# Minibinder against a Bacteroidota secretion system C-terminal sorting domain

A lone lysine stands out at this site: the only charged residue in a patch made mostly of isoleucines, valines and threonines. The target is a secretion system C-terminal sorting domain-containing protein from Bacteroidota, and the binder is a 69-residue minibinder. The structures, and the effect of every mutation, are inferred from how a structure prediction model rates the interface; nothing here is measured.

Target sequence: MKLLYKIFLLAMLPLGFMVQDVKAQNVEQQRTLSTSDKKMIAYPIPANSAVYFKISVALRNEAKTVELVNVIGKTVAIQNINADGNDIVFGGLNQLPEGIYIGVMKNTEGKIIQTTKLMIQH

Starting design: PSHRGLSAAEIEALRRERLRTITRIFAAYIKQKNDDNGDDDDDDEREAERFYREFLRLSEEAFEREVLG

A model of the two together, with the target as the first chain:
């Protein structure tokens, strides 16, 4: 209980930082001027036999892999991310049970840097 | 997929790994929402929490069916 509560507090960034945004507005505005939006989008949703991941430029040089994780937390598919800008594709999804899955992007250290929800439906 | 010949210790290890993995994923998911939005809207955080709770519920049902069944 105590450990989950501390992990939860760590993951939920304090609202106090946002309340003081008036002082930090210039820094965030400079970030938005660059193409620094970090996005990974899965499509189509629902996916039938294949799903594609569109990955922003900001993520591509940092990212190493994308994994599909099922509701039990098991990785059922993994793909490497190439720097050539092509969308990542997972095919053969008709072999997987229908349901909700998570696309999980990791860097070279194995840290999760992006996640997105997807659904497989045949 | 089924678990064949798994001991009780192996089932416990799977349960613990499941929870650790899901917790790590959703810690990253919530951090991602906070980093993307700045001071945008409370609805995004509520939506992330709702999704986390729904995913956990589905995970419990799936674990009982696929690992314990």
């Amino acid at each position: 209980m105590k450990l989950l509560y501390k992990i939860f507090l760590l993951a939920m960034l304090p609202l106090g930082f946002m309340v003081q945004d008036v002082k930090a507005q210039n820094v965030e505005q400079q970030r938005t001027l660059s193409t620094s939006d970090k996005k990974m989008i899965a499509y189509p949703i629902p996916a039938n036999s294949a799903v594609y991941f569109k990955i922003s430029v900001a993520l591509r040089n940092e990212a190493k892999t994308v994994e599909l994780v099922n509701v039990i937390g098991k990785t059922v598919a993994i793909q490497n991310i190439n720097a050539d800008g092509n969308d990542i594709v997972f095919g053969g999804l008709n072999q997987l049970p229908e349901g909700i899955y998570i696309g999980v992007m990791k860097n070279t250290e194995g840290k999760i840097i992006q996640t997105t929800k997807l659904m497989i439906q045949h | 997929p089924s678990h064949r010949g798994l001991s009780a210790a192996e089932i416990e290890a799977l349960r613990r790994e499941r929870l650790r993995t899901i917790t790590r994923i959703f810690a990253a998911y919530i951090k991602q929402k906070n980093d993307d939005n700045g001071d945008d809207d409370d609805d995004d955080e509520r939506e992330a929490e709702r999704f986390y709770r729904e995913f956990l519920r589905l995970s419990e049902e799936a674990f009982e069916r696929e690992v314990l069944g």

The lysine is K117. Around it, the target offers the strand residues V69, I100, I102 and V104, the loop residues V71, I72, G73 and I112, and a polar strand edge at Q114 and T115. In the starting model, two binder helices cover this surface. On helix 1, I25 lies against V69 and V104, A28 against I112, and Q32 hydrogen-bonds with Q114 and T115. On helix 2, F51 covers I100, I102 and K117, F55 covers V71, I100 and I102, and S59 hydrogen-bonds to the backbone of V71.

## A28V, F55W

Binder A28, on helix 1, touches only the target's I112. F55, on helix 2, sits over V71, I100 and I102. The first mutant enlarges both side chains.

The pair is predicted to be beneficial, and the mutant becomes the running best. V28 now reaches Q114 and T115 as well as I112, while W55 adds N70, Y101 and a hydrogen bond to the backbone of V71. Larger nonpolar surfaces probably help on this patch, but the two mutations are not separated.

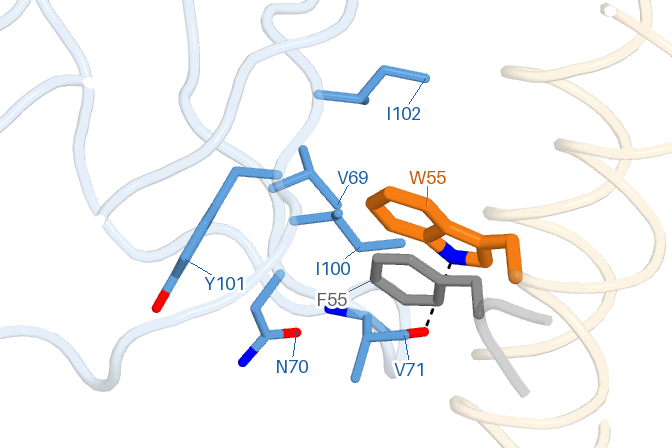
Close-up of F55W, with the old side chain in gray, the new one in orange and the target's V69, N70, V71, I100, Y101 and I102 in blue. In every panel, a dashed line is a polar contact in that particular model; the description keeps to bonds found in a majority of the models.

## I22E, F26Q, D35E

All three positions are on helix 1. I22 lies against the target's I72 and G73, F26 against I102, and D35 has no lasting contact. The mutant puts a charge at 22 and a polar amide at 26, and lengthens the acid at 35.

Predicted affinity falls sharply, and the running best stands. The model no longer settles on a placement it trusts, so no new contacts can be read. A likely reason is that a charged and a polar side chain suit the nonpolar surface under I22 and F26 poorly.

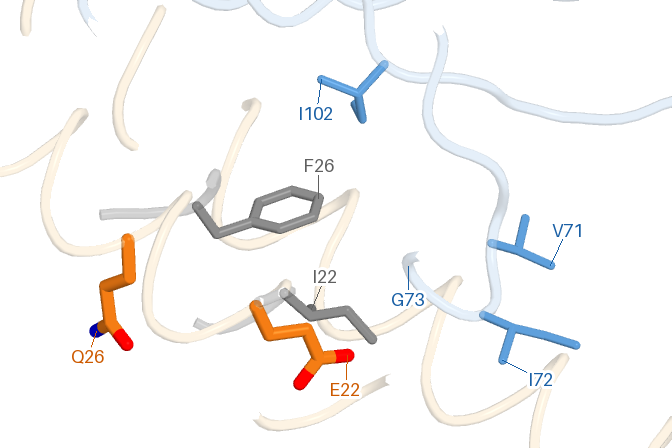
Close-up of I22E and F26Q near the target's V71, I72, G73 and I102.

## R24E, K33A, W55F

R24 makes only slight contact with the target's I112, and K33 has no steady contact. W55 covers N70, V71, I100, Y101 and I102 and bonds to the backbone of V71. This mutant reverses the charge at 24, removes it at 33 and returns 55 to phenylalanine.

The modelled interaction gets stronger, and all three mutations are carried forward. E24 now rests on I112, A33 still touches nothing, and F55 keeps V71, I100 and I102 but gives up the rest. I22 also loses I72 and G73. With more contacts lost than gained, the contacts do not explain the improvement.

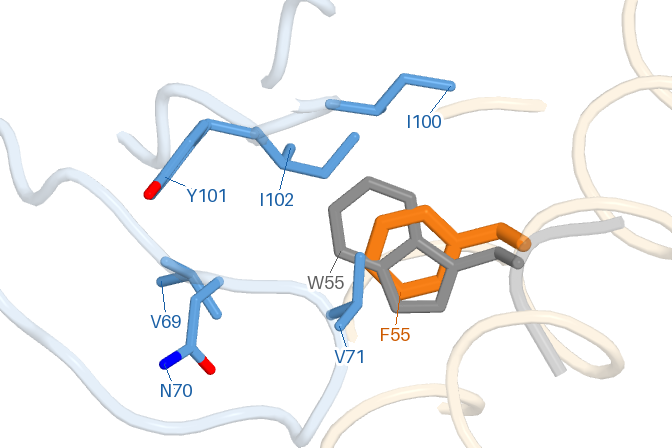
Close-up of W55F with the target's V69, N70, V71, I100, Y101 and I102.

## F55W, A62I

Tryptophan is tried again at 55, where F55 covers V71, I100 and I102. It comes with a larger side chain at A62, a helix 2 residue that only grazes V71 and I72.

Predicted binding is weaker, and the mutant is set aside. W55 regains N70, Y101 and the bond to the backbone of V71, and I62 lies on Y5, V71 and I72. R18 gains K74, and I22 gains I72 and G73. Contact grows while the prediction worsens, so the contacts leave this result unexplained.

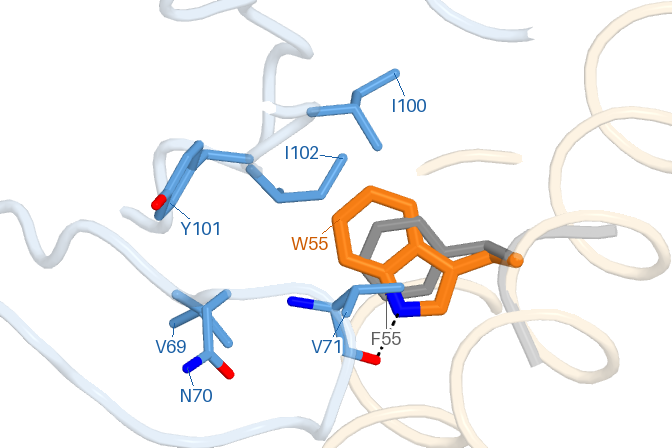
Close-up of F55W, with the old binder laid onto the new pose, near the target's V69, N70, V71, I100, Y101 and I102.

## E17R, T21F, L58A

E17 has no steady target contact, T21 sits on G73, and L58 brushes V71 and I100. The mutant reverses a charge, adds an aromatic ring and trims a leucine.

It is predicted to be strongly deleterious, and the running best is unchanged. F21 spreads over V69, I72 and G73, R17 grazes G73 and K74, and A58 rests on V71. In exchange, I25 loses V69 and V104, and F51 loses I100. Perhaps the bulky F21 takes space that its neighbors need, though the other two mutations may contribute.

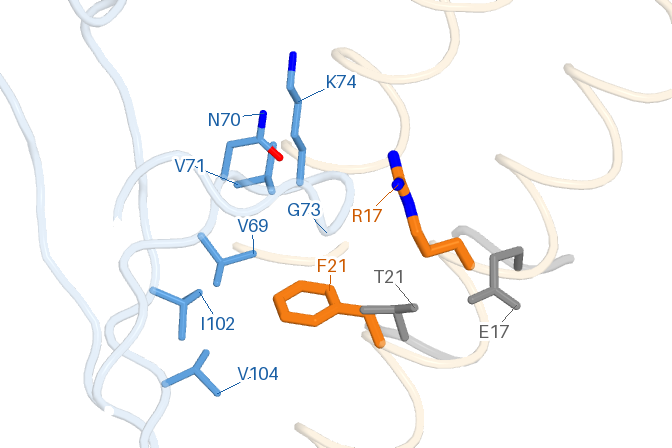
Close-up of T21F and E17R with the target's V69, N70, V71, G73, K74, I102 and V104.

## E24I, I25F, E47Y

E24 rests on the target's I112, I25 lies on V69 and V104, and E47, on helix 2, forms a salt bridge with K117. The replacements are isoleucine, phenylalanine and tyrosine.

Predicted affinity drops by a large margin, so nothing is carried forward. No trustworthy placement remains to inspect. Neutral Y47 cannot form a salt bridge with K117, which is one plausible cause among three mutations.

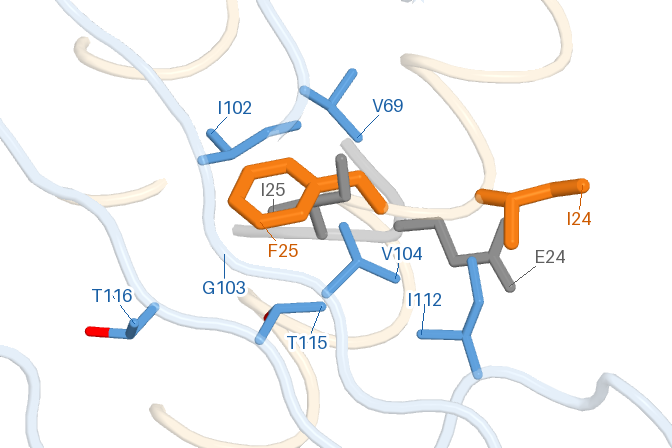
Close-up of I25F and E24I near the target's V69, I102, G103, V104, I112, T115 and T116.

## L58V, F63Y

Both residues are on helix 2 and touch the target lightly: L58 at V71 and I100, F63 at I72. One mutation shortens a nonpolar side chain; the other adds a hydroxyl to a ring.

The mutant is predicted to be deleterious, and the running best stays. V58 rests on V71, Y63 still only grazes I72, and I22 picks up G73. These contacts do not account for the loss.

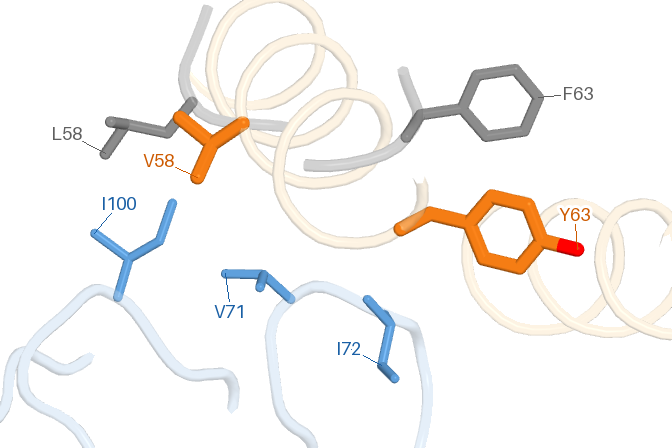
Close-up of L58V and F63Y with the target's V71, I72 and I100.

## T21Q, S59V

T21 sits on the target's G73, and S59 hydrogen-bonds to the backbone of V71. The mutant has a longer polar side chain at 21 and a nonpolar one at 59.

The modelled interaction gets much weaker, and the mutant is dropped. Q21 makes only slight contact with V69, G73, T75 and I112. V59 moves onto I72, as does A62, while F55 loses I100. Valine's side chain cannot hydrogen-bond, so the lost link to V71 is a probable part of the cost.

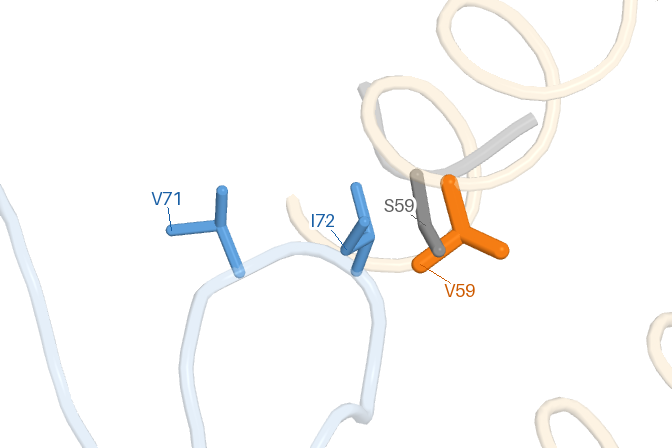
Close-up of S59V, with the old binder laid onto the new pose, near the target's V71 and I72.

## I25L, Q32V, F55V

I25 lies on V69 and V104. Q32 bonds with the side chains of Q114 and T115 and the backbone of T115, and F55 covers V71, I100 and I102. All three replacements are nonpolar.

Predicted binding is far weaker, leaving the running best in place. L25 touches V69, I102 and V104, but V32 only grazes Q114, and V55 keeps V71 alone. L58 and A62 gain V71 and I72 respectively. The likely cost lies in lost hydrogen bonding at 32, lost aromatic surface at 55, or both.

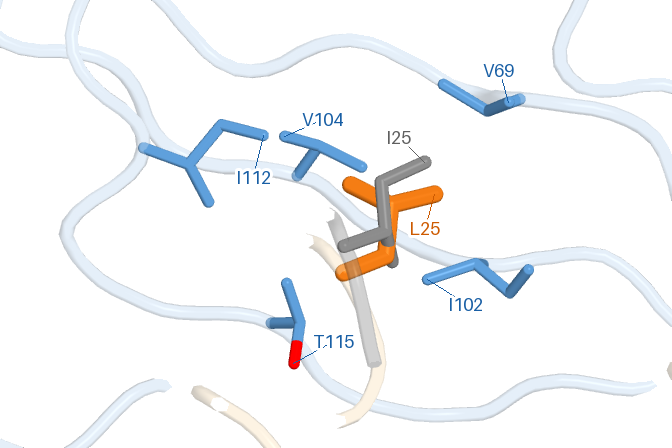
Close-up of I25L with the target's V69, I102, V104, I112 and T115.

## I22R, D43A

In the running best, I22 lightly touches the target's V71 and G73, and D43 touches nothing steadily. The mutant places a positive charge at 22 and removes a negative one at 43.

Predicted affinity falls steeply, and neither mutation is kept. R22 only brushes V71, A43 remains without contact, and A62 and E66 move onto I72. Arginine's charge probably sits badly on this nonpolar surface, although D43A is not ruled out as a contributor.

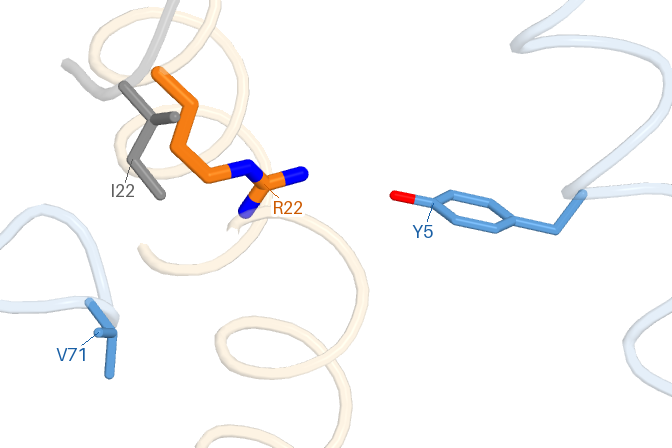
Close-up of I22R, with the old binder laid onto the new pose, near the target's Y5 and V71.

## R18M, F51R

R18 lies on the target's I72, and F51 covers I100, I102 and K117. Here an arginine gives way to methionine, and a phenylalanine to arginine.

The pair is predicted to be highly deleterious, and the running best holds. M18 keeps I72, whereas R51 loses both isoleucines and barely reaches K117; I25 gains T115. Arginine and lysine repel each other, so R51 looks the likelier problem, though R18M is untested alone.

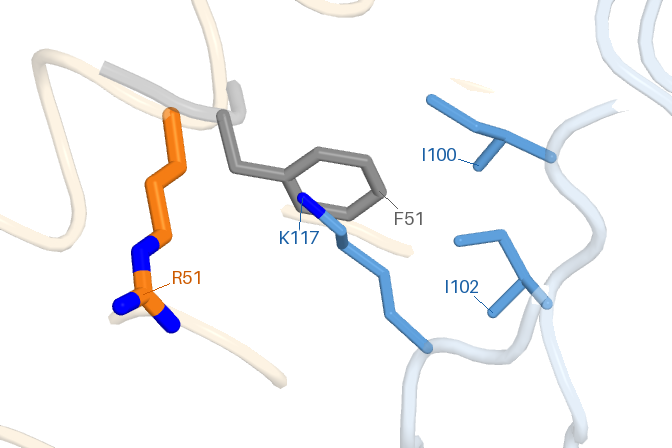
Close-up of F51R with the target's I100, I102 and K117.

## E47P, F63L, E66M

E47 holds its salt bridge with K117, while F63 and E66 each graze I72. The replacements are proline, leucine and methionine, all uncharged.

The modelled interaction gets weaker, and the design is not adopted. P47 touches nothing steadily, L63 rests on I72, and M66 still grazes it. R18 gains K74 and I22 gains I72 and G73, but T21 loses G73 and E24 loses I112. The missing charge pair with K117 is a reasonable suspect.

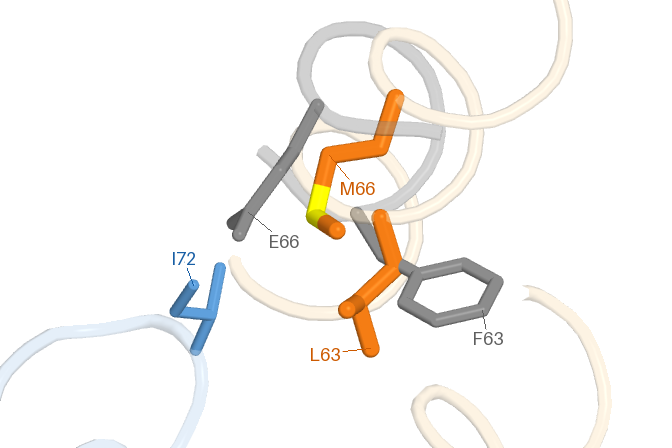
Close-up of F63L and E66M near the target's I72.

## K31Y, Q32S, E66Y

K31 has no steady target contact, Q32 bonds with Q114 and T115, and E66 skims I72. The mutant has tyrosine at 31 and 66 and a shorter polar side chain at 32.

Predicted binding weakens, so the running best remains. Y66 now lies on I72, and Y31 finds no partner. S32 merely grazes Q114, and all of Q32's hydrogen bonds are gone. Serine is probably too short to replace them, but the other mutations may also matter.

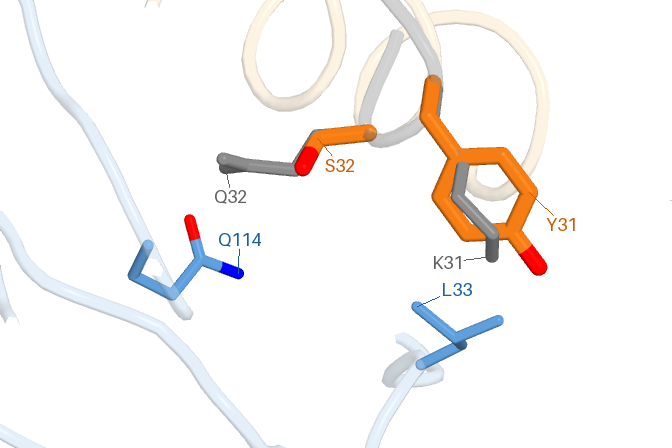
Close-up of Q32S and K31Y, with the old binder laid onto the new pose, near the target's L33 and Q114.

## F26V, E47Q

F26 lightly touches the target's I102, and E47 pairs with K117. Valine shortens the first side chain; glutamine nearly preserves the second's size but removes its charge.

Predicted affinity collapses, and both mutations are left behind. With no dependable pose, the new contacts are unknown. Losing the charge opposite K117 is a likely factor, with the smaller residue at 26 another.

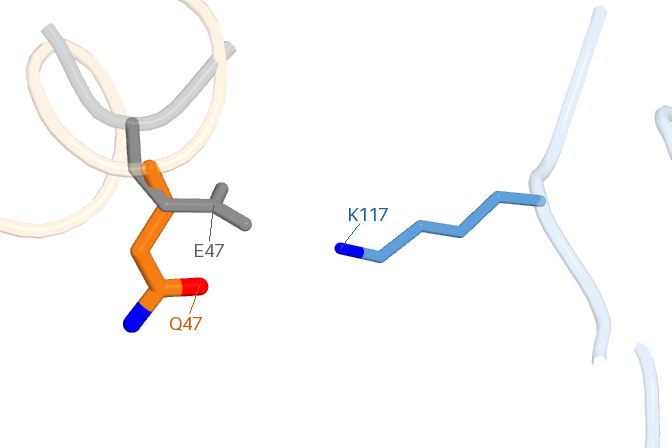
Close-up of E47Q, with the variant laid onto the earlier design's pose, near the target's K117.

## R18Y, Q32S, S59Q

R18 lies on I72, Q32 bonds with Q114 and T115, and S59 bonds to the backbone of V71. The replacements are tyrosine, serine and glutamine.

The mutant is predicted to be neutral, so the running best is retained. Y18 covers I72, G73 and K74, and Q59 lies on V71 and I72 and bonds to the backbone of I72. S32 only grazes Q114. I22, L58 and F63 gain G73, V71 and I72 respectively, while T21 loses G73. The new contacts at 18 and 59 may offset the bonds lost at 32.

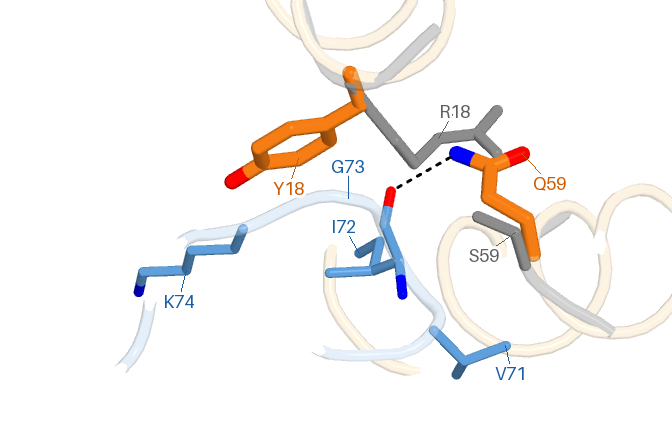
Close-up of S59Q and R18Y, with the old binder laid onto the new pose, near the target's V71, I72, G73 and K74.

## E17R, A48L, Y52M

None of these three residues has a steady target contact. The mutant reverses the charge at 17, enlarges 48 and removes the aromatic ring at 52.

Even so, predicted binding is much weaker, and the running best stays. The new side chains also touch nothing steadily, while E24 loses I112 and Q32 loses its bond to the side chain of Q114. Those indirect losses fit the decline but do not show which mutation causes it.

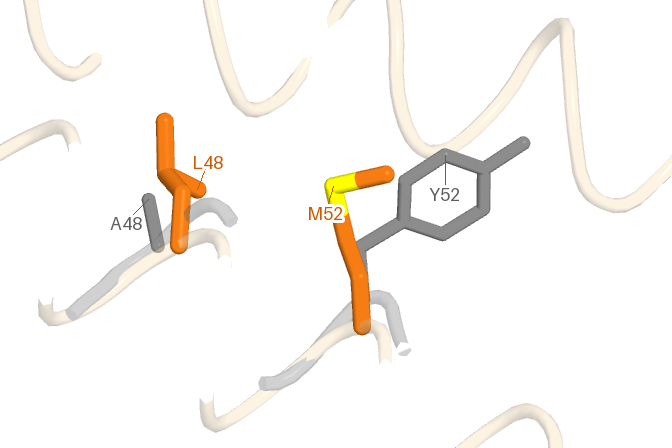
Close-up of Y52M and A48L, with the old binder laid onto the new pose and no target residue close enough to be drawn.

## I22V, F26W, F51M

I22 brushes V71 and G73, F26 brushes I102, and F51 covers I100, I102 and K117. All three replacements are largely nonpolar.

The mutant is predicted to be severely deleterious and goes no further. V22 grazes I72 and G73, W26 lies on I102, and M51 keeps I100 and K117 but loses I102. Y29 gains K117 and a bond from its own backbone to T115, and F55 gains N70, while T21 loses G73. Methionine lacks the flat aromatic face of F51, a possible reason for part of the fall.

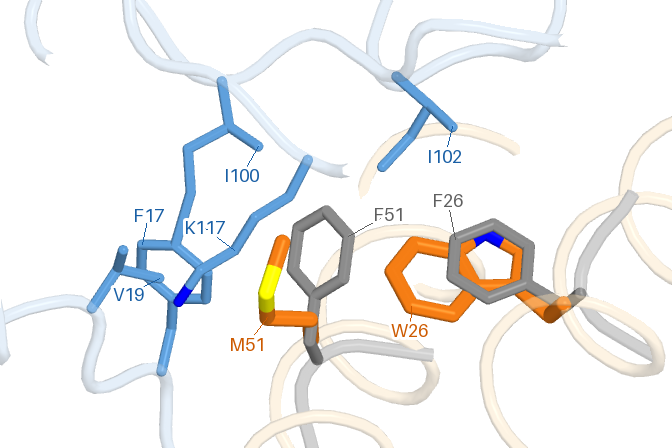
Close-up of F51M and F26W, with the old binder laid onto the new pose, near the target's F17, V19, I100, I102 and K117.

## K31R, E45K, L68V

K31, E45 and L68 all lack steady target contacts. The mutant keeps the positive charge at 31, reverses the charge at 45 and trims a nonpolar side chain at 68.

The combination is predicted to be beneficial and becomes the new running best. R31 slightly touches the target's I113; K45 and V68 touch nothing steadily. The contacts offer little explanation, and the three effects cannot be separated.

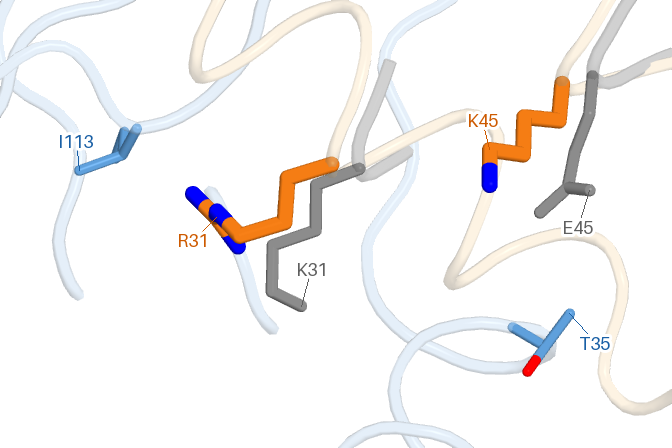
Close-up of K31R and E45K near the target's T35 and I113.

## F51Y, A62L, E66Q

F51 covers I100, I102 and K117, while A62 grazes V71 and I72, and E66 grazes I72. The mutant adds a hydroxyl at 51, enlarges 62 and removes the charge at 66.

Predicted affinity falls, and the running best is kept. Y51 bonds to the backbone of Y101 and L118 and holds I100 and K117, but loses I102. L62 rests on V71 and I72, and Q66 still grazes I72. I25 gains I102 and I112, and Y29 gains I102. The added contacts do not explain the decline.

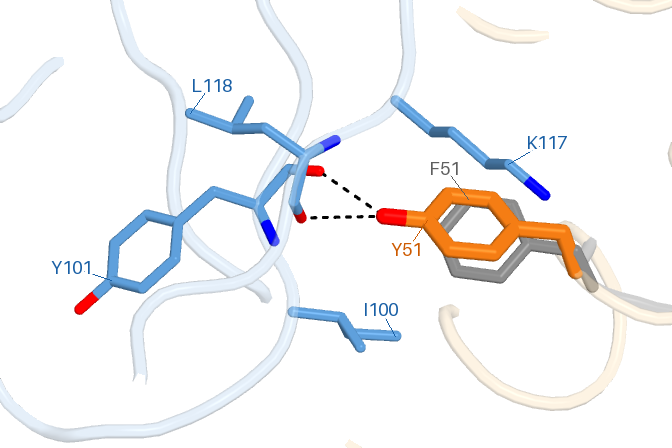
Close-up of F51Y, with the old binder laid onto the new pose, near the target's I100, Y101, K117 and L118.

## Final design

The overall best is the K31R, E45K, L68V mutant, which also carries A28V, R24E and K33A. Position 55 is phenylalanine, as at the start. Its predicted interface is confident, and its predicted binding is far stronger than the starting design's.

Final sequence: PSHRGLSAAEIEALRRERLRTITEIFAVYIRQANDDNGDDDDDDKREAERFYREFLRLSEEAFEREVVG

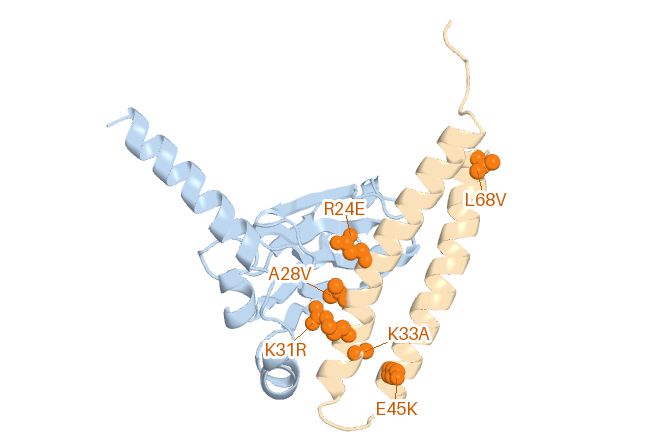
The whole final complex, with the target in pale blue, the binder in pale orange and the side chains that differ from the start as orange spheres.

## What this target wants from a binder

The predictions favor a nonpolar helix 2 face with aromatic residues at 51 and 55, over the target's I100 and I102. F51 outperforms arginine, methionine and tyrosine, though always with other mutations present. At 55, valine accompanies a large loss, while tryptophan appears in both a better and a worse mutant, so the choice between the two aromatics stays open.

On helix 1, the predictions favor isoleucine at 22 and 25 and a small threonine at 21. Charge at 22 goes with large losses, and even valine there appears in a much weaker mutant. V28 belongs to a successful pair and keeps its contacts with I112, Q114 and T115 in the final model.

Polar groups matter at the edges. Q32 suits Q114 and T115, but serine is tolerated in one combination, so glutamine is preferred rather than essential. At 59, a side chain that can hydrogen-bond to the loop backbone looks useful: serine and glutamine both do so, while valine accompanies a large loss. E47 suits K117, and every mutant without that acid is predicted to be weaker.

What to avoid, then, is charge on the nonpolar patch, a positive residue facing K117, and the assumption that more contact means stronger binding. Larger side chains at 62 add contacts in two mutants that are both predicted to be weaker. Residues away from the interface deserve care too, since mutations there accompany both gains and losses that contacts do not explain. Most of these lessons come from combined mutations, so single mutants would be the clearest next test.